Side-chain replacements in a minibinder against a STAS/SEC14 domain protein

The target was a STAS/SEC14 domain-containing protein from Burkholderiales.

Target sequence: MRFIPKPHGEFKLRWQGDVFIVEYFDLWNDVTAHQLLEQSLPMWQSHQGKAWGLLSDARAWSGATPEAIEAWWKFFETGVQHGMIAFTGLLPSELHVRLVETLSQRAIQLVPYERSADMDAAFRWLAERGISGDEI

Starting binder sequence: MDEDEEEELIELLMDFLDYAIFLLEVYIQLIKAAIKILREEAEDEEVSEEEKEIARIIIRFLAEVKRRLERYLKELKEFQEKHFFQ

This is the structural model for those sequences.
């Protein structure tokens, strides 16, 4: 019998206006990070022609393997290529901030980035950059 | 035990092994991040000497835990590769 790695961790995806919201849950491996890109790409393509912002809600995220962190970078780069112009996120602790420090340093080279204290602050920050979370 | 039941048991064991390896990888990564934070605290001149010494004690403990987990991870990965990996 041949072993095929299973995904660990979960996510939920939604649009709210021009804000693409990703909710992250539990401990992640690279399989789940690859699935995140696979499922996000058609959603971004359906938004084609409008600039958008990424809101990463990682308050329920517990951590990740090094491979998952690197696979997430591919998701981010692809998002920038598909219209992402700003990035903010919620992280559950300073430990988690340090865990993704290299990713944050890379991200700010591509788009404006700021860590937000809560969802309201995240939407305000994105709005200041022209990204509306209002649904009409 | 018929072959369907045996195959289900093997799949369960493979899933358990994969999950154990996954958890070890995550915890090793979290311990590395924690040690980095503590090293910066131990080198920060605005941090009291008492707090620096506590950080150094915790670093030594976490480094030992990390070393033991890394050994277990290596052993589990070798077992997985020998018996189950494509």
């Amino acid at each position: 019998m041949r072993f095929i790695p299973k995904p660990h961790g979960e996510f939920k995806l939604r649009w709210q206006g021009d804000v693409f919201i990703v909710e992250y849950f539990d401990l992640w491996n690279d399989v789940t990070a690859h699935q995140l890109l696979e499922q996000s790409l058609p959603m971004w393509q359906s938004h084609q022609g409008k600039a958008w912002g990424l809101l990463s809600d990682a308050r329920a995220w517990s951590g990740a393997t090094p491979e998952a962190i690197e696979a997430w970078w591919k998701f981010f780069e692809t998002g920038v290529q598909h219209g992402m112009i700003a990035f903010t996120g919620l992280l559950p602790s300073e430990l988690h901030v340090r865990l993704v420090e290299t990713l944050s340093q890379r991200a700010i080279q591509l788009v404006p980035y700021e860590r937000s204290a809560d969802m309201d602050a995240a939407f305000r920050w994105l709005a200041e950059r022209g990204i509306s979370g209002d649904e009409i | 035990m018929d072959e369907d039941e045996e195959e289900e048991l093997i799949e369960l064991l493979m899933d358990f092994l994969d999950y154990a390896i996954f958890l070890l990888e995550v915890y090793i990564q979290l311990i590395k991040a924690a040690i980095k934070i503590l090293r910066e605290e131990a080198e920060d001149e605005e941090v009291s000497e008492e707090e620096k010494e506590i950080a150094r004690i915790i670093i030594r403990f976490l480094a030992e835990v990390k070393r033991r987990l890394e050994r277990y991870l290596k052993e589990l990965k070798e077992f997985q590769e020998k018996h189950f990996f494509q």

Nothing here was measured in the laboratory; all structures and effects on binding were predicted by computation.

The first design made two replacements in the binder's first helix, D18Q and A33K. Asp18 had rested against the target's Phe3 and hydrogen-bonded to its His8, while Ala33 had grazed target Leu95, Arg98 and Leu99. In silico, the design greatly underperformed the starting sequence, which remained the template for further replacements. No reliable binding geometry emerged. Lysine may have brought unwelcome bulk and positive charge near Arg98, or glutamine may have disturbed the bond to His8.

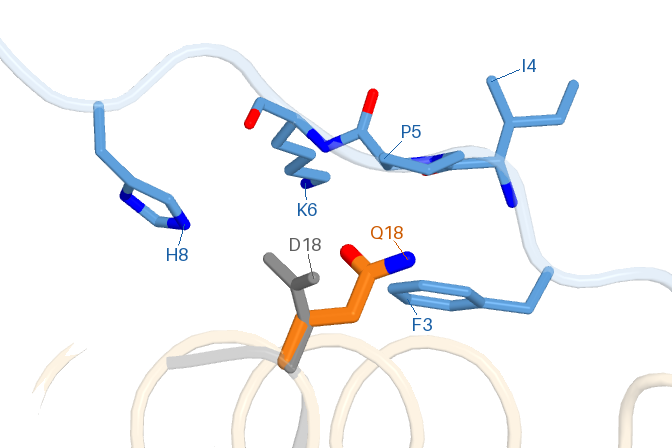
D18Q laid onto the starting design's pose near target Phe3, Lys6 and His8, with the old side chain gray, the new one orange and target residues blue. Here and below, any dashes link polar atoms that lie close in one sampled model; some don't hold up in repeat predictions, and the text doesn't count them.

V26A shortened a first-helix side chain that had lain against target Leu27, Gly63, Ala64 and Thr65. This design outperformed the template in silico and took its place. Ala26 retained only Leu27, but the binder's neighboring Tyr27 now reached that leucine too. Removing the branched valine probably let the helix settle more comfortably, despite the contacts given up.

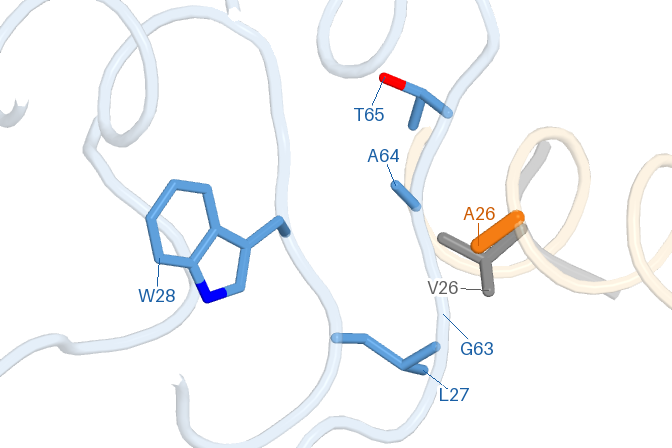
V26A beside target Leu27, Gly63, Ala64 and Thr65.

L23K replaced a first-helix leucine that had only brushed the target's Leu27. The design performed on a par with the template and was not kept. Lys23 made fuller contact with Leu27, presumably through the hydrocarbon part of its side chain, but this brought no evident predicted benefit.

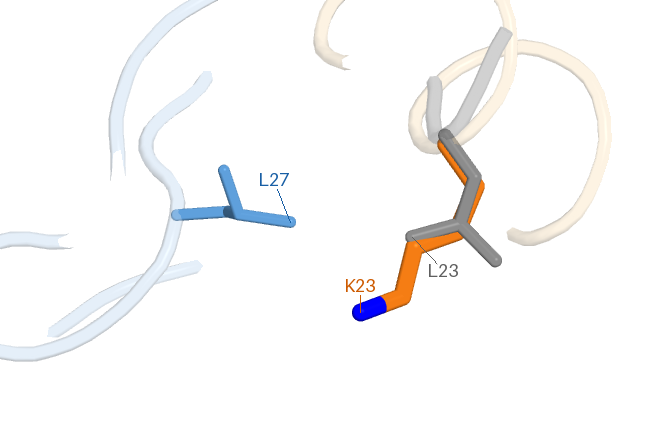
L23K next to target Leu27.

F22Y and E40D came together in the first helix. Phe22 had nestled among target His8, Leu27, Trp28, Asn29 and Thr65, and Glu40 had formed a salt bridge with target Arg98. The pair underperformed by a wide margin in silico, and the binder could not be placed with confidence. Tyrosine adds a hydroxyl that needs room and a partner, and aspartate has less reach than glutamate, so either could have been responsible.

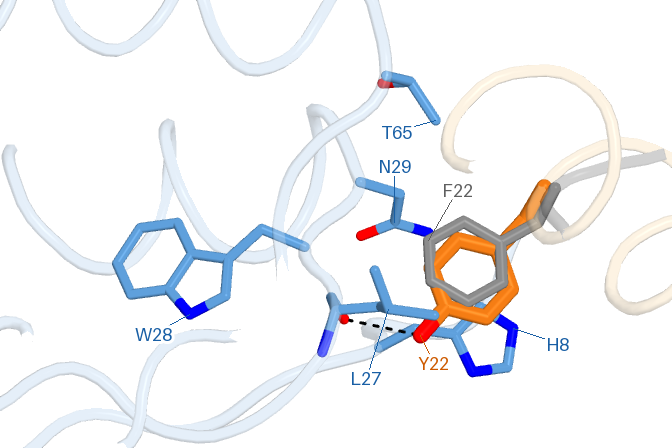
F22Y among target His8, Leu27, Trp28, Asn29 and Thr65.

Q29T and A33T put threonines on successive turns of the first helix. Gln29 had leaned on target Pro66, and in the current template Ala33 lay against target Arg98 and Leu99. The design outperformed in silico and became the template. Thr29 only skimmed Ala64, Pro66 and Leu99, whereas Thr33 added Leu95 to the partners of the alanine. A modest increase in size at position 33 plausibly filled space beside the leucines, although neither threonine was tested alone.

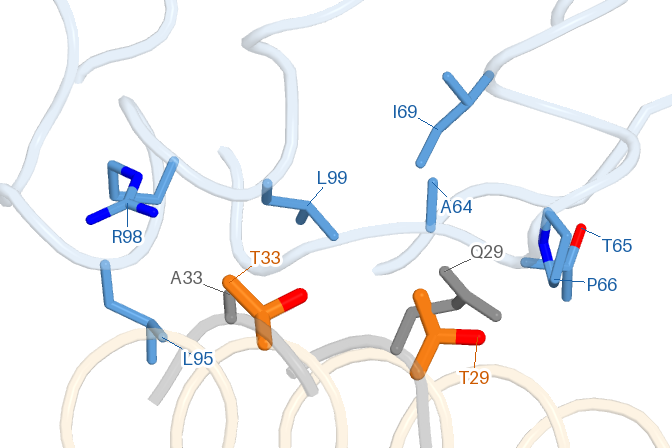
Q29T and A33T facing target Ala64, Pro66, Leu95, Arg98 and Leu99.

The next design combined A26Y with F85M. Ala26 had touched target Leu27, and Phe85, in the binder's C-terminal tail, had rested on target Phe3. It heavily underperformed the template in silico and yielded no trustworthy pose. Since alanine had been preferred even to valine at position 26, crowding by tyrosine seemed likely, though losing the aromatic ring at position 85 may also have mattered.

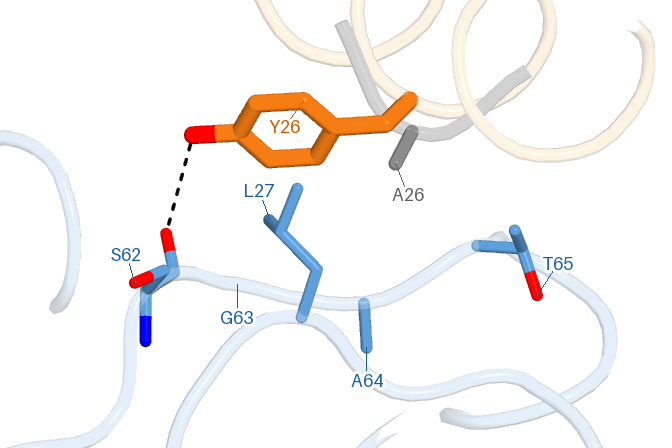
A26Y near target Leu27, Ser62, Gly63, Ala64 and Thr65.

F22V was paired with E40D, altering both the ring seated between target His8 and Thr65 and the acid that bound target Arg98. In silico, this design fell far below the template. Val22 kept His8 and Asn29 but lost Leu27, Trp28 and Thr65. The binder's Ala26 gained target Ala64, while its Tyr27 left target Leu27. Asp40 still formed the salt bridge, so the most visible damage was the space vacated by the ring.

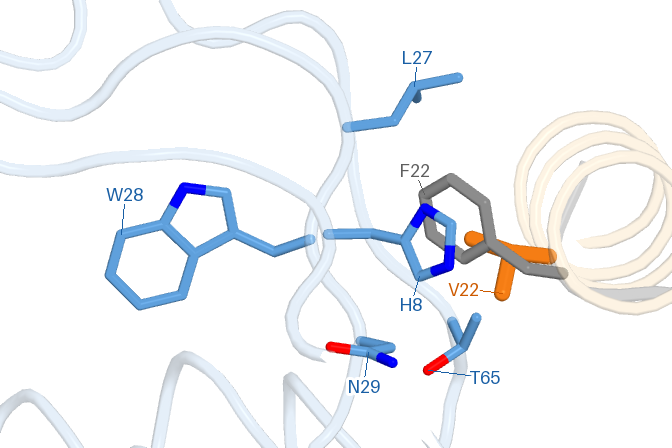
F22V with target His8, Leu27, Trp28, Asn29 and Thr65.

L12R and K36S both fell in the first helix. Leu12 had no lasting contact with the target; Lys36 had formed a salt bridge with target Glu101 but sat close to the positive Arg98. The combination outperformed the template in silico and was adopted. Ser36 hydrogen-bonded to Arg98, and Arg12 stayed clear of the target. Elsewhere, binder Asp15 gained contact with target Lys6, and binder Phe84 lost a backbone hydrogen bond to target Phe3. Exchanging repulsion for a hydrogen bond may have been worth more than the salt bridge, though an indirect effect of Arg12 could not be excluded.

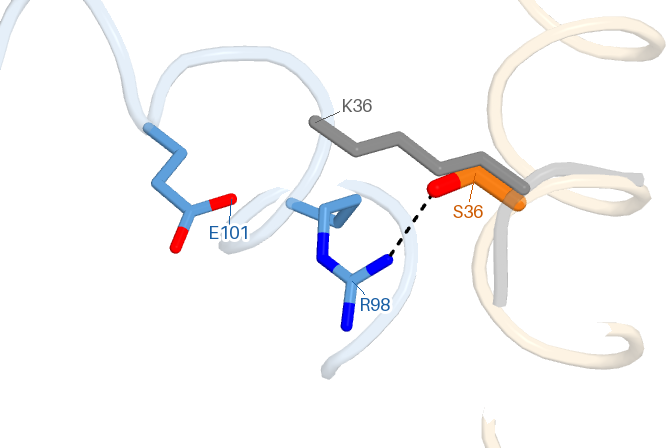
K36S beside target Arg98 and Glu101.

E11Q, at a first-helix glutamate without a regular target partner, accompanied F22V, at the ring adjoining target Leu27 and Trp28. The result underperformed in silico. Gln11 lightly touched target Met1 and Lys6, and Val22 again held only His8 and Asn29. Binder Ala26 reached Ala64 and Phe84 recovered its backbone bond, but Asp15 lost its salt bridge to Lys6. Both that loss and the missing ring could have contributed.

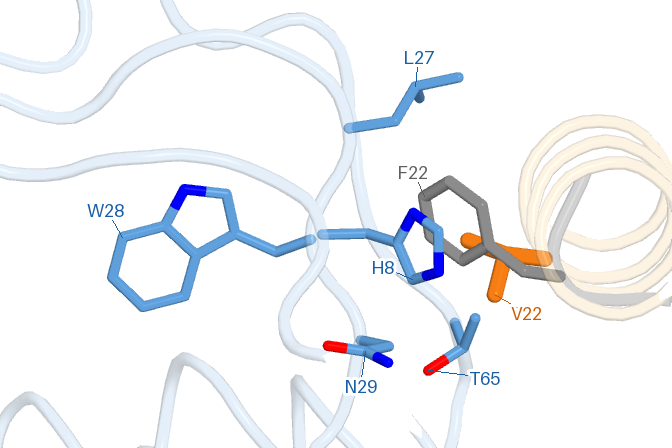
F22V and the surrounding target His8, Leu27, Trp28, Asn29 and Thr65.

S36G removed the hydroxyl bonded to target Arg98, while F85Y added one to the tail ring lying on target Phe3. The design matched the template in silico, near enough, and was set aside. Gly36 made only glancing contact with Arg98, and Tyr85 stayed on Phe3. Unless the effects cancelled, the serine's hydrogen bond was dispensable, suggesting that removal of lysine had been the more useful part of K36S.

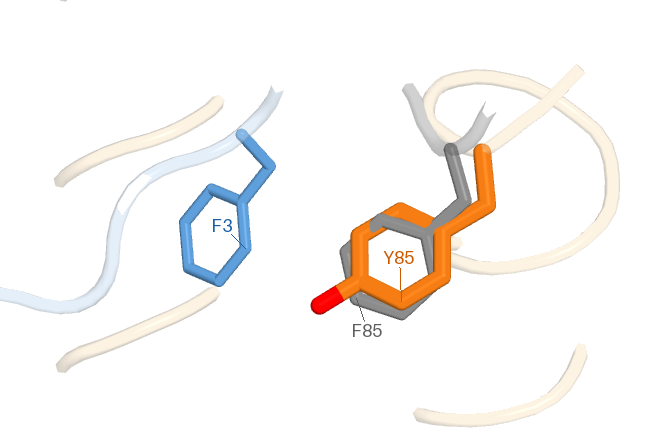
F85Y against target Phe3.

L23V shortened the binder leucine at the fringe of target Leu27. Computed performance was essentially unchanged, and the template stood. Val23 had no persistent target contact. With leucine, lysine and valine all faring alike, this position appeared to contribute little.

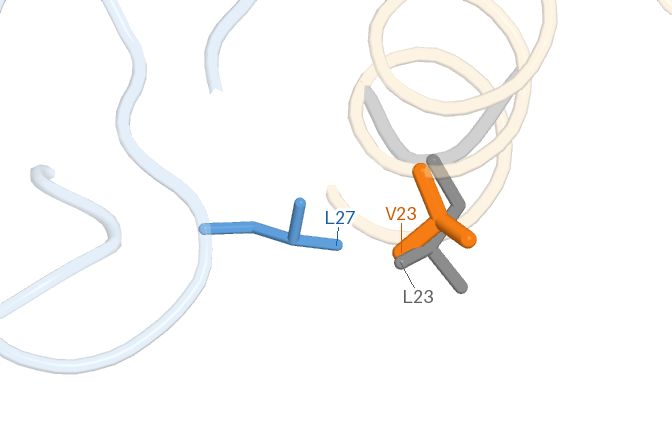
L23V near target Leu27.

E25S in the first helix was joined by I54M in the second. Glu25 had lain against target Thr65, close to the like charge of target Glu67, while Ile54 had no stable target contact. This design outperformed in silico and became the new template. Ser25 preserved the Thr65 contact without the negative charge, Met54 remained off the interface, and binder Phe84 regained its backbone bond to Phe3. Relief of repulsion was the simplest explanation, although the two replacements were not separated.

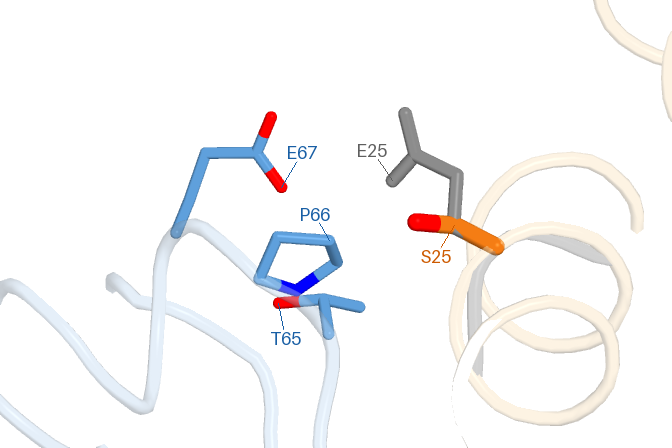
E25S alongside target Thr65, Pro66 and Glu67.

F22V was then combined with E51R. Phe22 had still spanned the target site from His8 to Thr65, and Glu51, in the second helix, had no steady partner on the target. The design underperformed the updated template in silico. Val22 retained just His8 and Asn29, and binder Ala26 traded Leu27 for Ala64. Arg51 did not engage the target, making the lost ring the likelier cause.

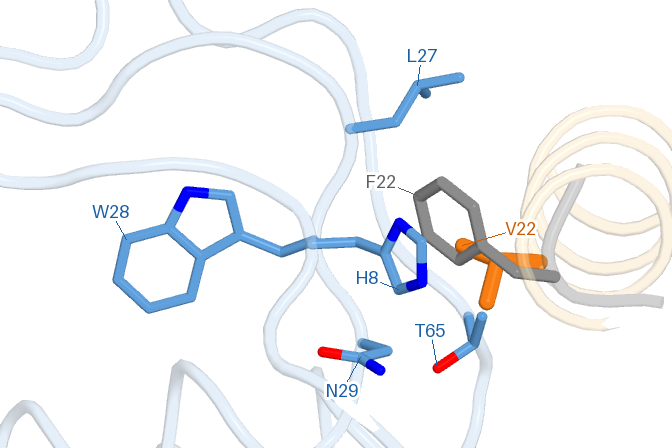
F22V amid target His8, Leu27, Trp28, Asn29 and Thr65.

Y19A and F22V removed two first-helix rings that had both contacted target His8. In silico, the template outperformed this design. Ala19 scarcely reached His8, and Val22 lost the same partners as before. Binder Ala26 gained Ala64, while binder Tyr27 parted from target Leu27. The weaker packing probably explained the decline, but the share due to Y19A was unclear.

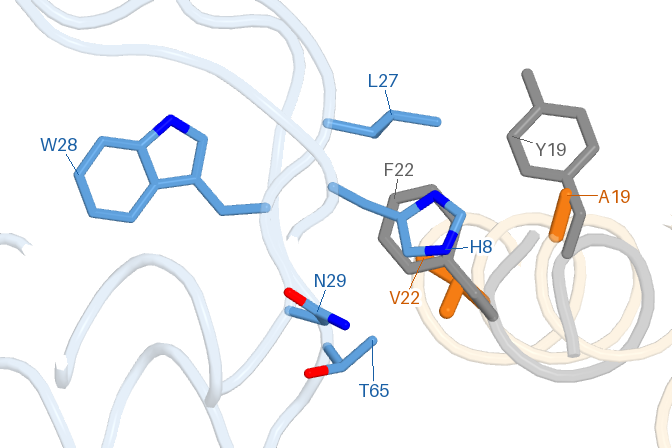
Y19A and F22V near target His8, Leu27, Trp28, Asn29 and Thr65.

F22V was also made alone, removing only the ring enclosed by target His8, Leu27, Trp28, Asn29 and Thr65. It underperformed in silico. Val22 kept His8 and Asn29, and new contacts from binder Asp18 to His8 and Ala26 to Ala64 did not compensate. This isolated the cost of the replacement: valine, though hydrophobic, was apparently too short to span the site. The steeper decline seen with F22V and E40D hinted that aspartate carried its own penalty, although that design used an earlier template.

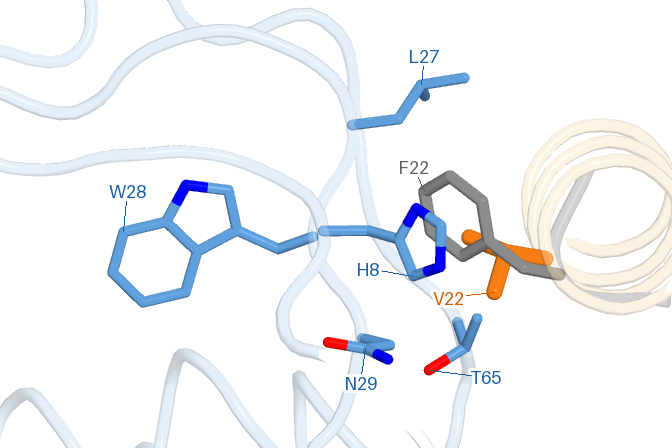
F22V on its own, with target His8, Leu27, Trp28, Asn29 and Thr65.

Another design coupled F22V, at the same enclosed ring, with L76A, at a second-helix leucine that had no sustained target contact. Underperformance followed in silico. Val22 was again limited to His8 and Asn29, although binder Leu23 now met target Leu27 and Ala26 met Ala64. Ala76 stayed off the target, and the missing ring seemed sufficient to explain the outcome.

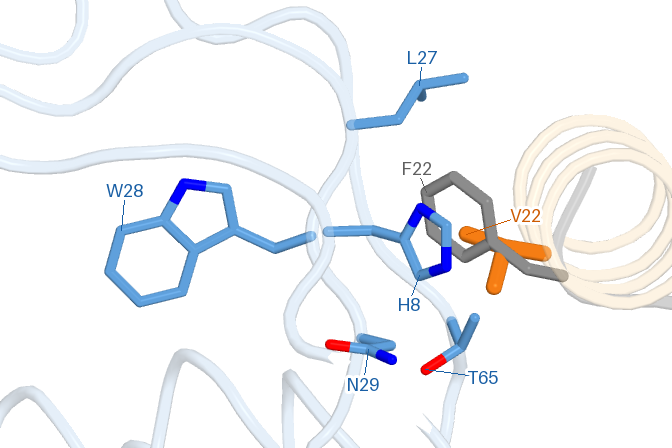
F22V facing target His8, Leu27, Trp28, Asn29 and Thr65.

M14R and E40F altered widely separated parts of the first helix. Met14 had lain against target Met1 and Phe3, and Glu40 had paired with target Arg98. The design underperformed the template in silico. Arg14 kept only Phe3, and Phe40 found no lasting partner. Binder Ile10 also lost Met1, and Phe84 lost its backbone bond to Phe3. Charge in a hydrophobic patch and loss of the salt bridge were both plausible causes.

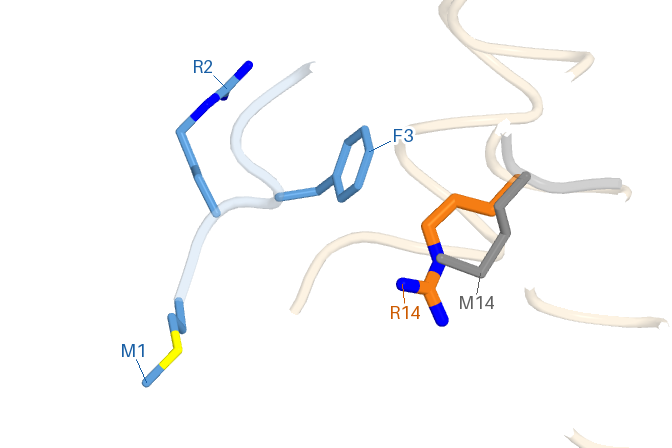
M14R beside target Met1, Arg2 and Phe3.

The best design overall carried L12R, E25S, V26A, Q29T, A33T, K36S and I54M. It far outperformed the starting sequence in silico, and its interface was predicted with confidence.

Final binder sequence: MDEDEEEELIERLMDFLDYAIFLLSAYITLIKTAISILREEAEDEEVSEEEKEMARIIIRFLAEVKRRLERYLKELKEFQEKHFFQ

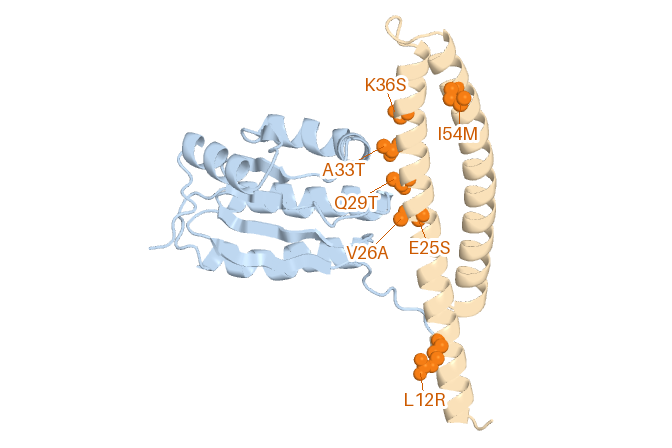
The whole final complex, with the target pale blue, the binder pale orange and side chains that differ from the start as orange spheres.

The predictions favored a binder built around phenylalanine at position 22, filling the site formed by target His8, Leu27, Trp28, Asn29 and Thr65, with a small residue such as alanine at position 26. These were the preferences established by single replacements. At the target's N-terminal end, the favored design kept hydrophobic Ile10 and Met14 on Met1, Asp15 paired with Lys6, and Asp18 and Tyr19 at His8. Target Phe3 was met by the binder's Met14, Asp18, Gln80 and aromatic residue 85, and by the backbone of Phe84. At the other end, binder Thr33 and Ile37 covered target Leu95 and Arg98, and Glu40 supplied the opposing charge to that arginine.

On the evidence of paired replacements, the predictions also favored compact, uncharged side chains at positions 25, 29, 33 and 36, avoiding an acid beside target Glu67 or a lysine beside target Arg98. They disfavored valine at position 22 and, less certainly, tyrosine at 22 or 26 and departures from Met14, Asp18 and Glu40.